Client: The target is a DUF1843 domain-containing protein from Hyphomicrobiales, with this sequence: MKKSQPVHPIVGTVSHATQTELQRLAMMMMQLDMAVAMAREKGLLEAQGTLELALAEARRARDRLLQ

The binder starts as this nanobody: QVQLVESGGGSVQAGGSLRLSCAASGNLNSDTMVGWFRQAPGKEREGVAALDLSVDMTYYADSVKGRFTVSLDNAKNTVYLQMNSLKPEDTALYYCAAMYWYSDGSSGSERSKSYWGQGTQVTVSA

The predicted pose of the binder on its target:
């Protein structure tokens, strides 16, 4: 199977502190994704939009850790 | 459009094992995080485990650490949840979701799209 490079480089020397922060951000992104789904199911369009912005901010925070 | 199909649910005695599958119709790549979620009757949906493909890391809720393992079969475009040492409190409808990230290209703004499966039932009897 051909291995392709990821879109974001995997950091081979990520510190333990950075790994812990990545763990917390991943769990936060899962929580936010569930909240988006709930808002969508209930037709809460304004809440859905706000939650999607928060999810985007969490993603950007993760990207900064990967620099 | 991405479709996710869960399978592998069923009934098992406490202490048993099950392996759930989440087959994706779209490519799972480095801009994807796949999560497993569950919802027990009368409770809110909760995150159980995730595979973050951008950093090749896995994450687990405290309640399942050491018992559940998430993995990927790239050739089959399928994410697995191996559930060992099952307890009655693990009884729930289990969902997978794939969160895709992309840039709209203009201001470096990040966008996301999440796709959810329909769920597979896991029942653990005492």
């Amino acid at each position: 199977m051909k291995k392709s490079q990821p879109v974001h480089p995997i950091v081979g020397t990520v510190s333990h502190a950075t790994q812990t922060e990545l763990q917390r951000l991943a769990m936060m992104m899962m929580q936010l994704d569930m909240a988006v789904a709930m808002a969508r199911e209930k037709g809460l369009l304004e809440a859905q939009g706000t939650l999607e912005l928060a999810l985007a901010e969490a993603r950007r925070a993760r990207d900064r850790l990967l620099q | 459009q991405v479709q996710l199909v869960e399978s592998g649910g069923g009934s098992v005695q406490a202490g048993g094992s099950l392996r759930l599958s989440c087959a994706a119709s779209g490519n799972l790549n480095s801009d994807t995080m796949v999560g497993w979620f569950r919802q027990a009757p009368g409770k809110e949906r909760e995150g159980v485990a995730a595979l973050d493909l951008s950093v090749d890391m896995t994450y687990y809720a405290d309640s399942v650490k050491g018992r559940f393992t998430v993995s990927l079969d790239n050739a089959k475009n399928t994410v697995y949840l191996q559930m060992n040492s099952l307890k009655p409190e693990d009884t729930a409808l289990y969902y997978c979701a794939a969160m895709y990230w992309y840039s709209d290209g203009s201001s470096g703004s990040e966008r996301s799209k999440s796709y959810w499966g329909q769920g597979t039932q896991v029942t653990v009897s005492a």

Consultant: Every structure and effect on binding I describe is a computed prediction, not a laboratory measurement.

Client: Numbering each chain sequentially, what happens with Ser114 to Thr in the binder's CDR3?

Consultant: It is predicted to be damaging, so the starting design remains our template. Ser114 hydrogen-bonds to the target's Asp33, whereas the mutant cannot be placed reliably on the target. Threonine keeps the hydroxyl, so its extra methyl group may be hard to accommodate.

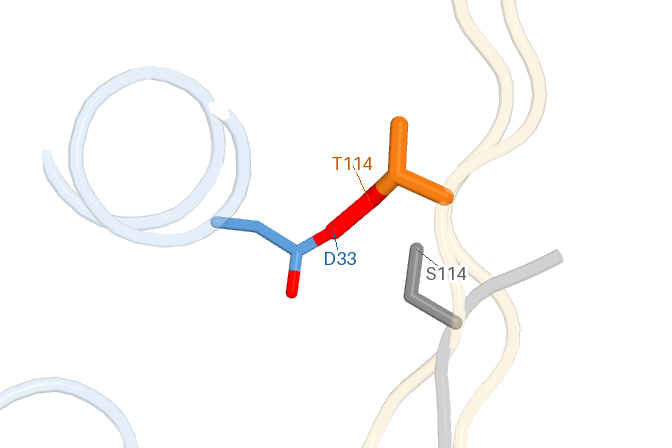
Ser114 to Thr beside target Asp33, with the old side chain gray, the new one orange and the target blue. The close-ups each come from a single predicted structure, whose polar contacts are dashed; the discussion ignores those that don't recur across predictions.

Client: What about Ala50 to Ser in CDR2?

Consultant: That is expected to reduce affinity. Ala50 rests against the target's Met30, and with serine the binding arrangement becomes uncertain. A hydroxyl is probably a poor partner for that nonpolar side chain.

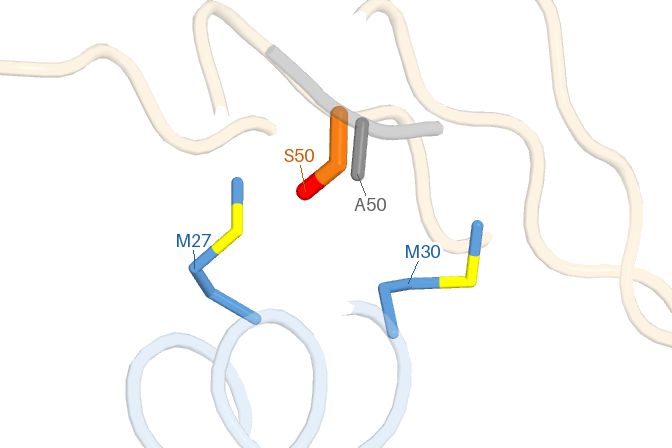
Ala50 to Ser, with target Met27 and Met30.

Client: And Thr58 to Ile, in the same loop?

Consultant: It is predicted to be tolerated, with no real change, so the template stays. Thr58 only grazes the target's Gln23, and isoleucine finds no consistent partner, leaving little to lose or gain.

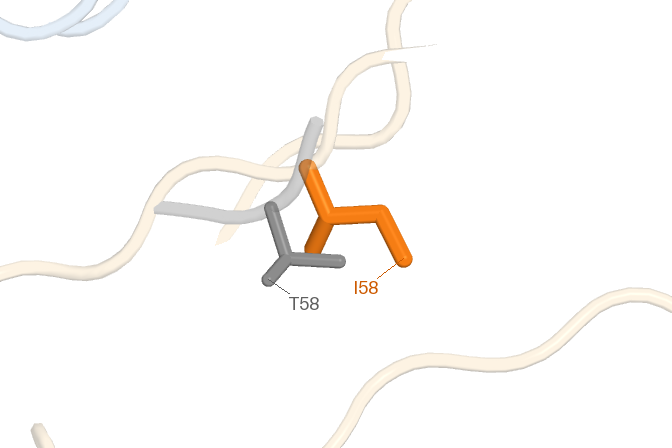
Thr58 to Ile, with no target residue near enough to draw.

Client: How does Asp31 to Ile in CDR1 fare?

Consultant: This mutation is predicted to be damaging. Asp31 forms a salt bridge with the target's Arg59, while the mutant has no dependable bound position. A branched hydrocarbon may be unsuitable so close to a charged group.

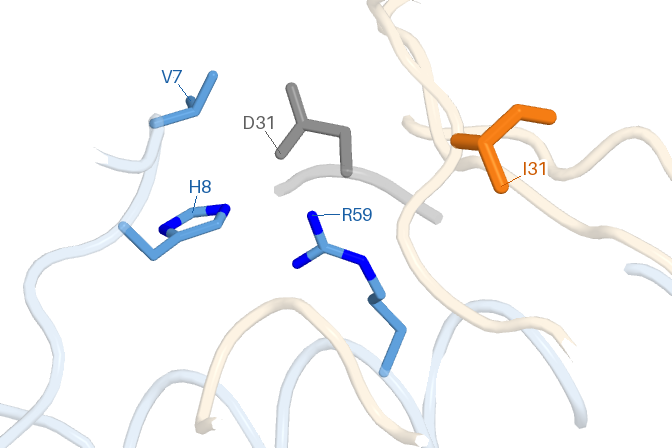
Asp31 to Ile, overlaid on the template's pose, with target Val7, His8 and Arg59.

Client: What does Tyr59 to Met do in CDR2?

Consultant: Predicted affinity is about the same, and the template keeps tyrosine. Its ring lies against the target's Leu22, Gln23 and Ala26. Methionine holds on to Gln23 and Ala26 but loses Leu22, suggesting that a flexible chain covers this helix well enough.

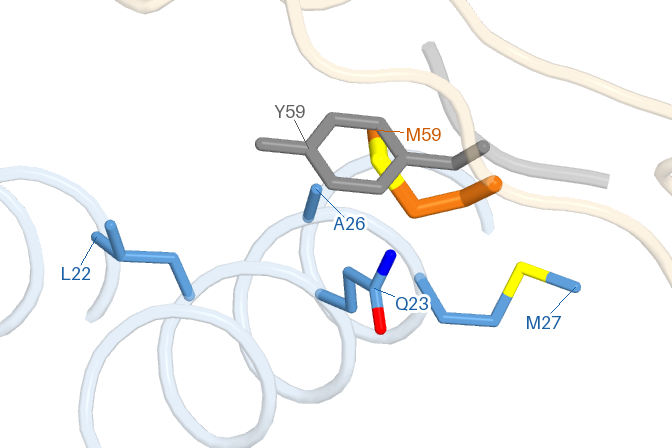
Tyr59 to Met, with target Leu22, Gln23, Ala26 and Met27.

Client: And Met99 to Tyr in CDR3?

Consultant: Tyrosine here is expected to reduce affinity. Met99 fits against the target's Met29, Asp33 and Leu55, but the mutant yields no trustworthy complex. A rigid aromatic ring may be too bulky for the space among those residues.

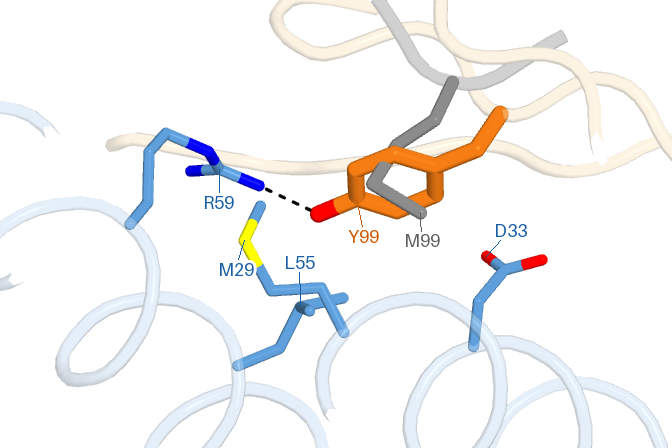
Met99 to Tyr, with target Met29, Asp33, Leu55 and Arg59.

Client: What comes of Ser54 to Val in CDR2?

Consultant: It is predicted to be tolerated, without a gain, and is not kept. Serine's hydrogen bond to the target's Arg62 gives way to valine packing against the same residue. Either that bond contributes little or the packing makes up for it.

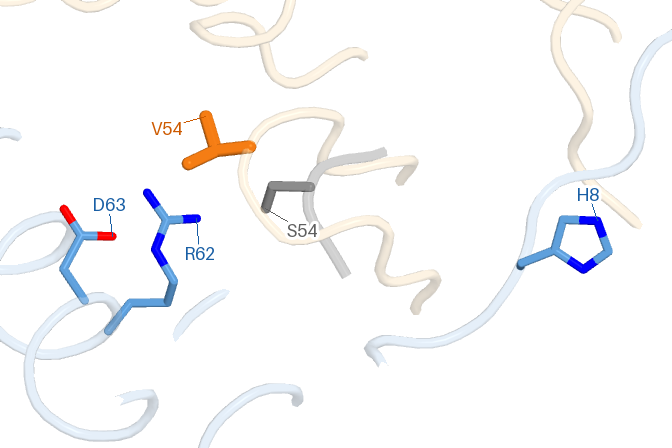
Ser54 to Val, with target His8, Arg62 and Asp63.

Client: How about Asp31 to Gly?

Consultant: Glycine is predicted to be damaging. The side chain that pairs with the target's Arg59 is gone, and the binder's placement becomes unreliable. Taken with isoleucine, this may indicate a preference for a polar side chain, though glycine could also loosen CDR1.

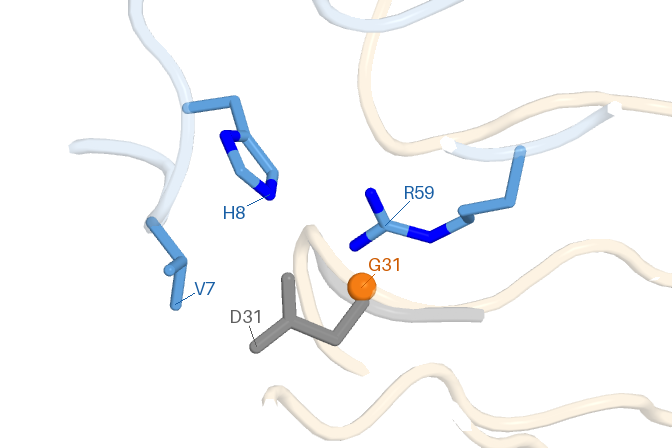
Asp31 to Gly, overlaid on the template's pose, with target Val7, His8 and Arg59.

Client: What happens with Trp101 to Phe in CDR3?

Consultant: It is expected to enhance affinity greatly, and this mutant becomes the template. Tryptophan lies against the target's Leu55 and Arg59; phenylalanine keeps both and also reaches Met29 and Ala56. The smaller ring may let the loop settle more snugly. The binder's Ser112 now touches target Leu55 and hydrogen-bonds to the backbone of Glu52. Binder Glu110 also leaves the like charge of target Asp63 and rests against Arg60.

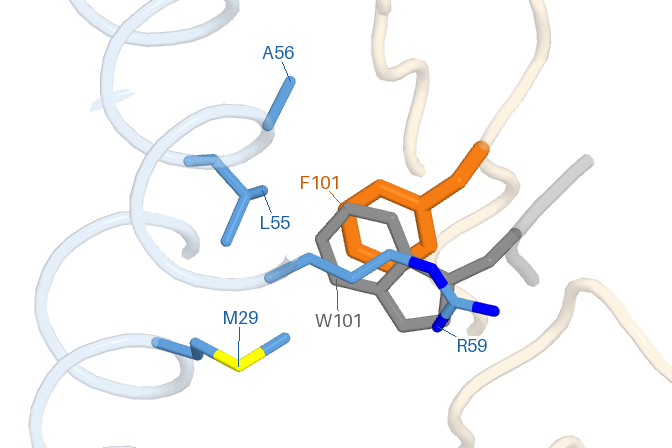
Trp101 to Phe, with target Met29, Leu55, Ala56 and Arg59.

Client: And Gly35 to Arg in CDR1?

Consultant: That is predicted to be severely damaging. Gly35 only brushes the target's Met30, whereas arginine presses against Met30 and Asp33 and forms a salt bridge with the latter. But the binder shifts: its Met33 loses target Ala26 and Met29, and its Ala50 loses target Met30. Making room for arginine apparently costs more packing than the salt bridge repays.

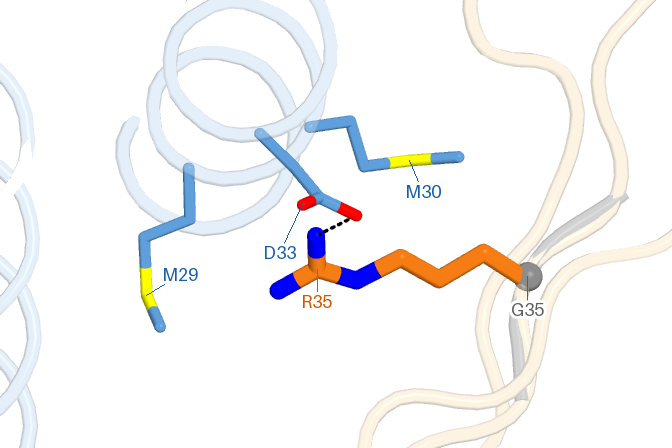
Gly35 to Arg, with the old binder overlaid on the new pose, near target Met29, Met30 and Asp33.

Client: What about Asp31 to Asn together with Met99 to Ile?

Consultant: The pair is predicted to be advantageous, and both enter the template. Asn31 stays polar but trades the salt bridge with target Arg59 for a glancing contact, while the binder's Asp52 picks up a bridge to that arginine. Ile99 sits against target Asp33 and Leu55, as methionine does in the preceding template. Meanwhile, binder Phe101 loses target Met29, and binder Glu110 is again near target Asp63. Since the mutations arrive together, neither can be credited alone.

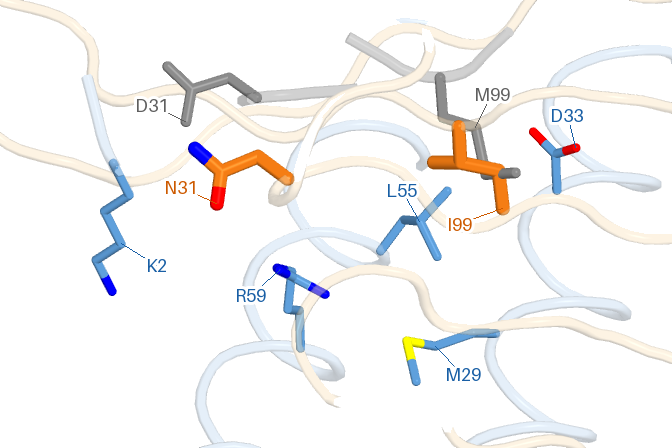
Asp31 to Asn and Met99 to Ile, with target Lys2, Met29, Asp33, Leu55 and Arg59.

Client: How does Met57 to Asp in CDR2 fare?

Consultant: It is expected to reduce affinity sharply. Met57 leans on the target's Leu22, and no convincing bound arrangement emerges with aspartate. A short, charged side chain probably cannot replace that hydrophobic contact, and it is costly to shield from water.

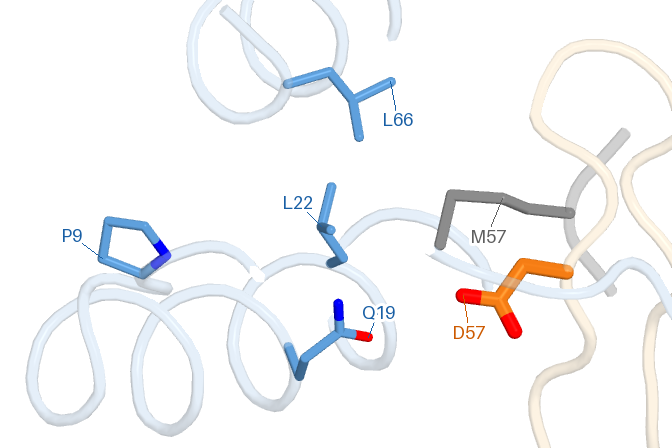
Met57 to Asp, with target Pro9, Gln19, Leu22 and Leu66.

Client: And Tyr59 to Thr?

Consultant: Threonine is predicted to be tolerated but no better, so tyrosine stays. Contact with the target's Gln23 and Ala26 persists, and Met27 replaces Leu22. Binder Val55 gains contact with target Arg62, while the backbone of binder Tyr60 loses its hydrogen bond to target Gln23. As with methionine, the aromatic ring seems dispensable.

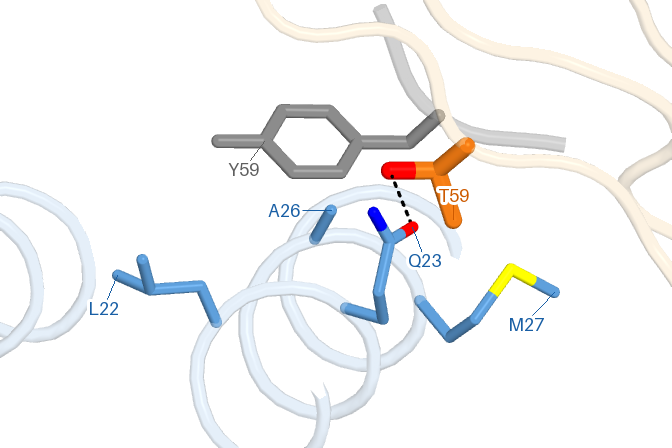
Tyr59 to Thr, with target Leu22, Gln23, Ala26 and Met27.

Client: What does Phe101 to Trp do in this template?

Consultant: The reversal is predicted to be damaging, so phenylalanine remains. Both rings contact the target's Leu55, Ala56 and Arg59, and the differences lie elsewhere. Binder Asp52 and Ser54 lose their salt bridge and hydrogen bond to target Arg59, and binder Ile99 loses target Leu55. New contacts from binder Met33 to target Met30 and binder Val55 to target Arg62 apparently do not compensate. The larger ring may disturb its neighbors.

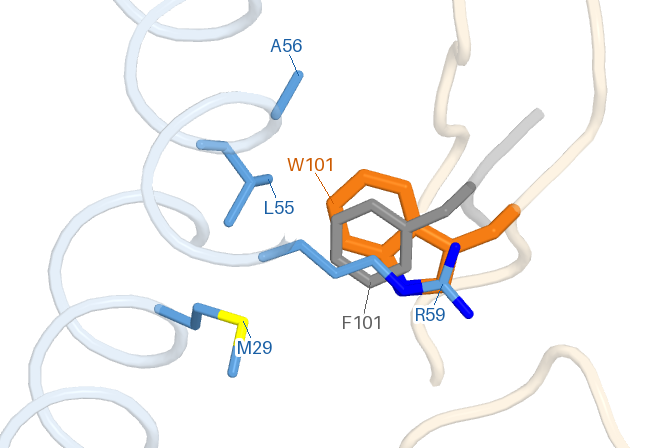
Phe101 to Trp, with target Met29, Leu55, Ala56 and Arg59.

Client: How about Ser54 to Gly?

Consultant: This is expected to enhance affinity, and it joins the template. Serine here hydrogen-bonds to the target's Arg59 and Arg62, while glycine merely skims Arg62. The backbone of binder Ser30 gains a hydrogen bond to target Arg59, although binder Lys113 approaches the like-charged target Arg40. These contacts do not clearly explain the gain; glycine may give the arginines room or ease the turn of CDR2.

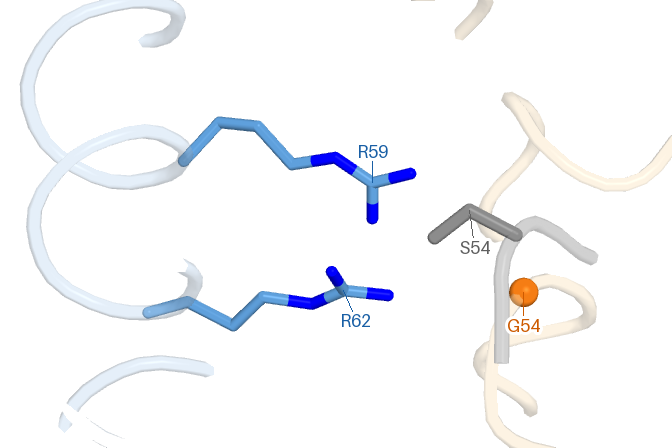
Ser54 to Gly, with target Arg59 and Arg62.

Client: What comes of Ser112 to Ala in CDR3?

Consultant: Alanine is predicted to be advantageous and is carried into the template. Serine touches the target's Leu55 and hydrogen-bonds to the backbone of Glu52; alanine instead nestles against Ala56, a good nonpolar match. New hydrogen bonds link the backbone of binder Ser114 to target Glu52, and binder Trp116 to the backbone of target Asp33. Binder Asp52 loses its bridge to target Arg59 but gains packing against Arg62. The benefit may come from the loop reseating as a whole.

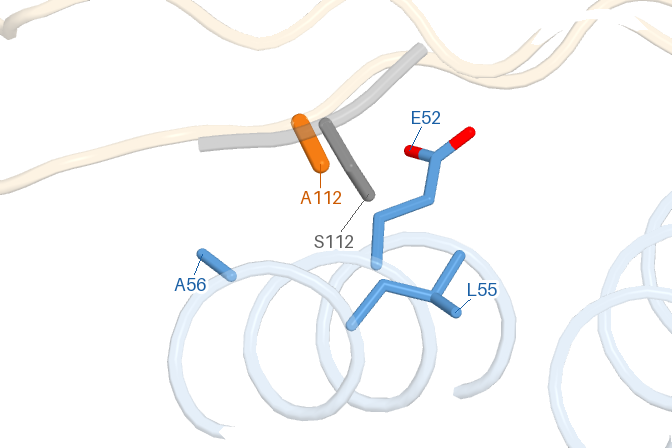
Ser112 to Ala, with target Glu52, Leu55 and Ala56.

Client: And Gly54 to Val?

Consultant: Valine is expected to reduce affinity, so glycine stays. Where glycine hardly meets the target's Arg62, valine lies against both Arg59 and Arg62. Binder Asn31 gains a hydrogen bond to target Arg59, but binder Asp52 loses its packing on Arg62. Valine roughly matches serine in the starting design, and both trail glycine, suggesting that space or backbone freedom matters more here than added contact.

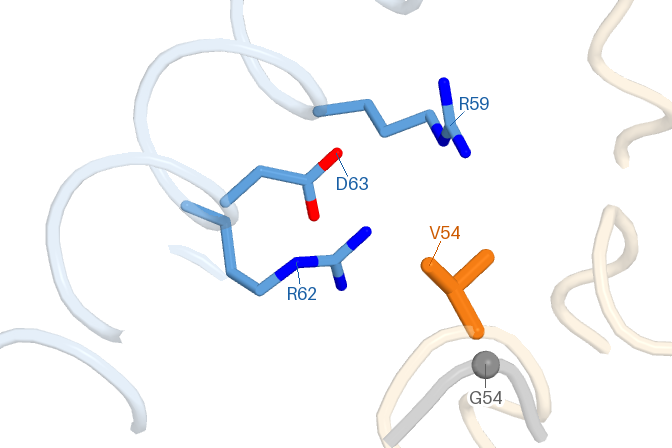
Gly54 to Val, with target Arg59, Arg62 and Asp63.

Client: Which design is best overall?

Consultant: The one carrying Asp31 to Asn, Ser54 to Gly, Met99 to Ile, Trp101 to Phe and Ser112 to Ala. It is predicted to be far better than the start, and its interface is modelled with confidence. Its sequence is: QVQLVESGGGSVQAGGSLRLSCAASGNLNSNTMVGWFRQAPGKEREGVAALDLGVDMTYYADSVKGRFTVSLDNAKNTVYLQMNSLKPEDTALYYCAAIYFYSDGSSGSERAKSYWGQGTQVTVSA

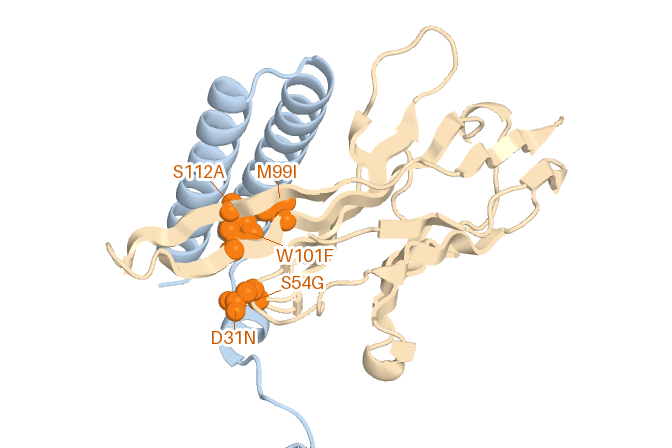
The final complex, with the target pale blue, the binder pale orange and side chains that differ from the start as orange spheres.

Client: So what does this target want from a binder?

Consultant: The predictions favor nonpolar coverage of its helices. The binder's Met33, Phe37, Ala50 and Trp116 cover the target's Ala26, Met29, Met30, Met34 and Ala37, while binder Met57 covers target Val11 and Leu22. Around target Leu55 and Ala56, they favor modestly sized hydrophobic groups in CDR3: an aliphatic chain at 99, phenylalanine over tryptophan at 101, and alanine at 112.

Polar partners meet the target's charges. In the final model, binder Asp52, Glu110 and Lys113 form salt bridges with target Arg62, Arg59 and Glu52, respectively, though no mutant probes them directly. Binder Ser114 hydrogen-bonds to target Asp33. Elsewhere on the binder, the predictions favor glycine at 35 and 54 and a polar residue at 31, while 58 and 59 accept the replacements tried.

They disfavor serine at 50 and aspartate at 57, both facing nonpolar target residues, as well as the added bulk of arginine at 35, tyrosine at 99 or threonine at 114. A new contact, even a salt bridge, can come with lower predicted affinity when the packing around it is disturbed.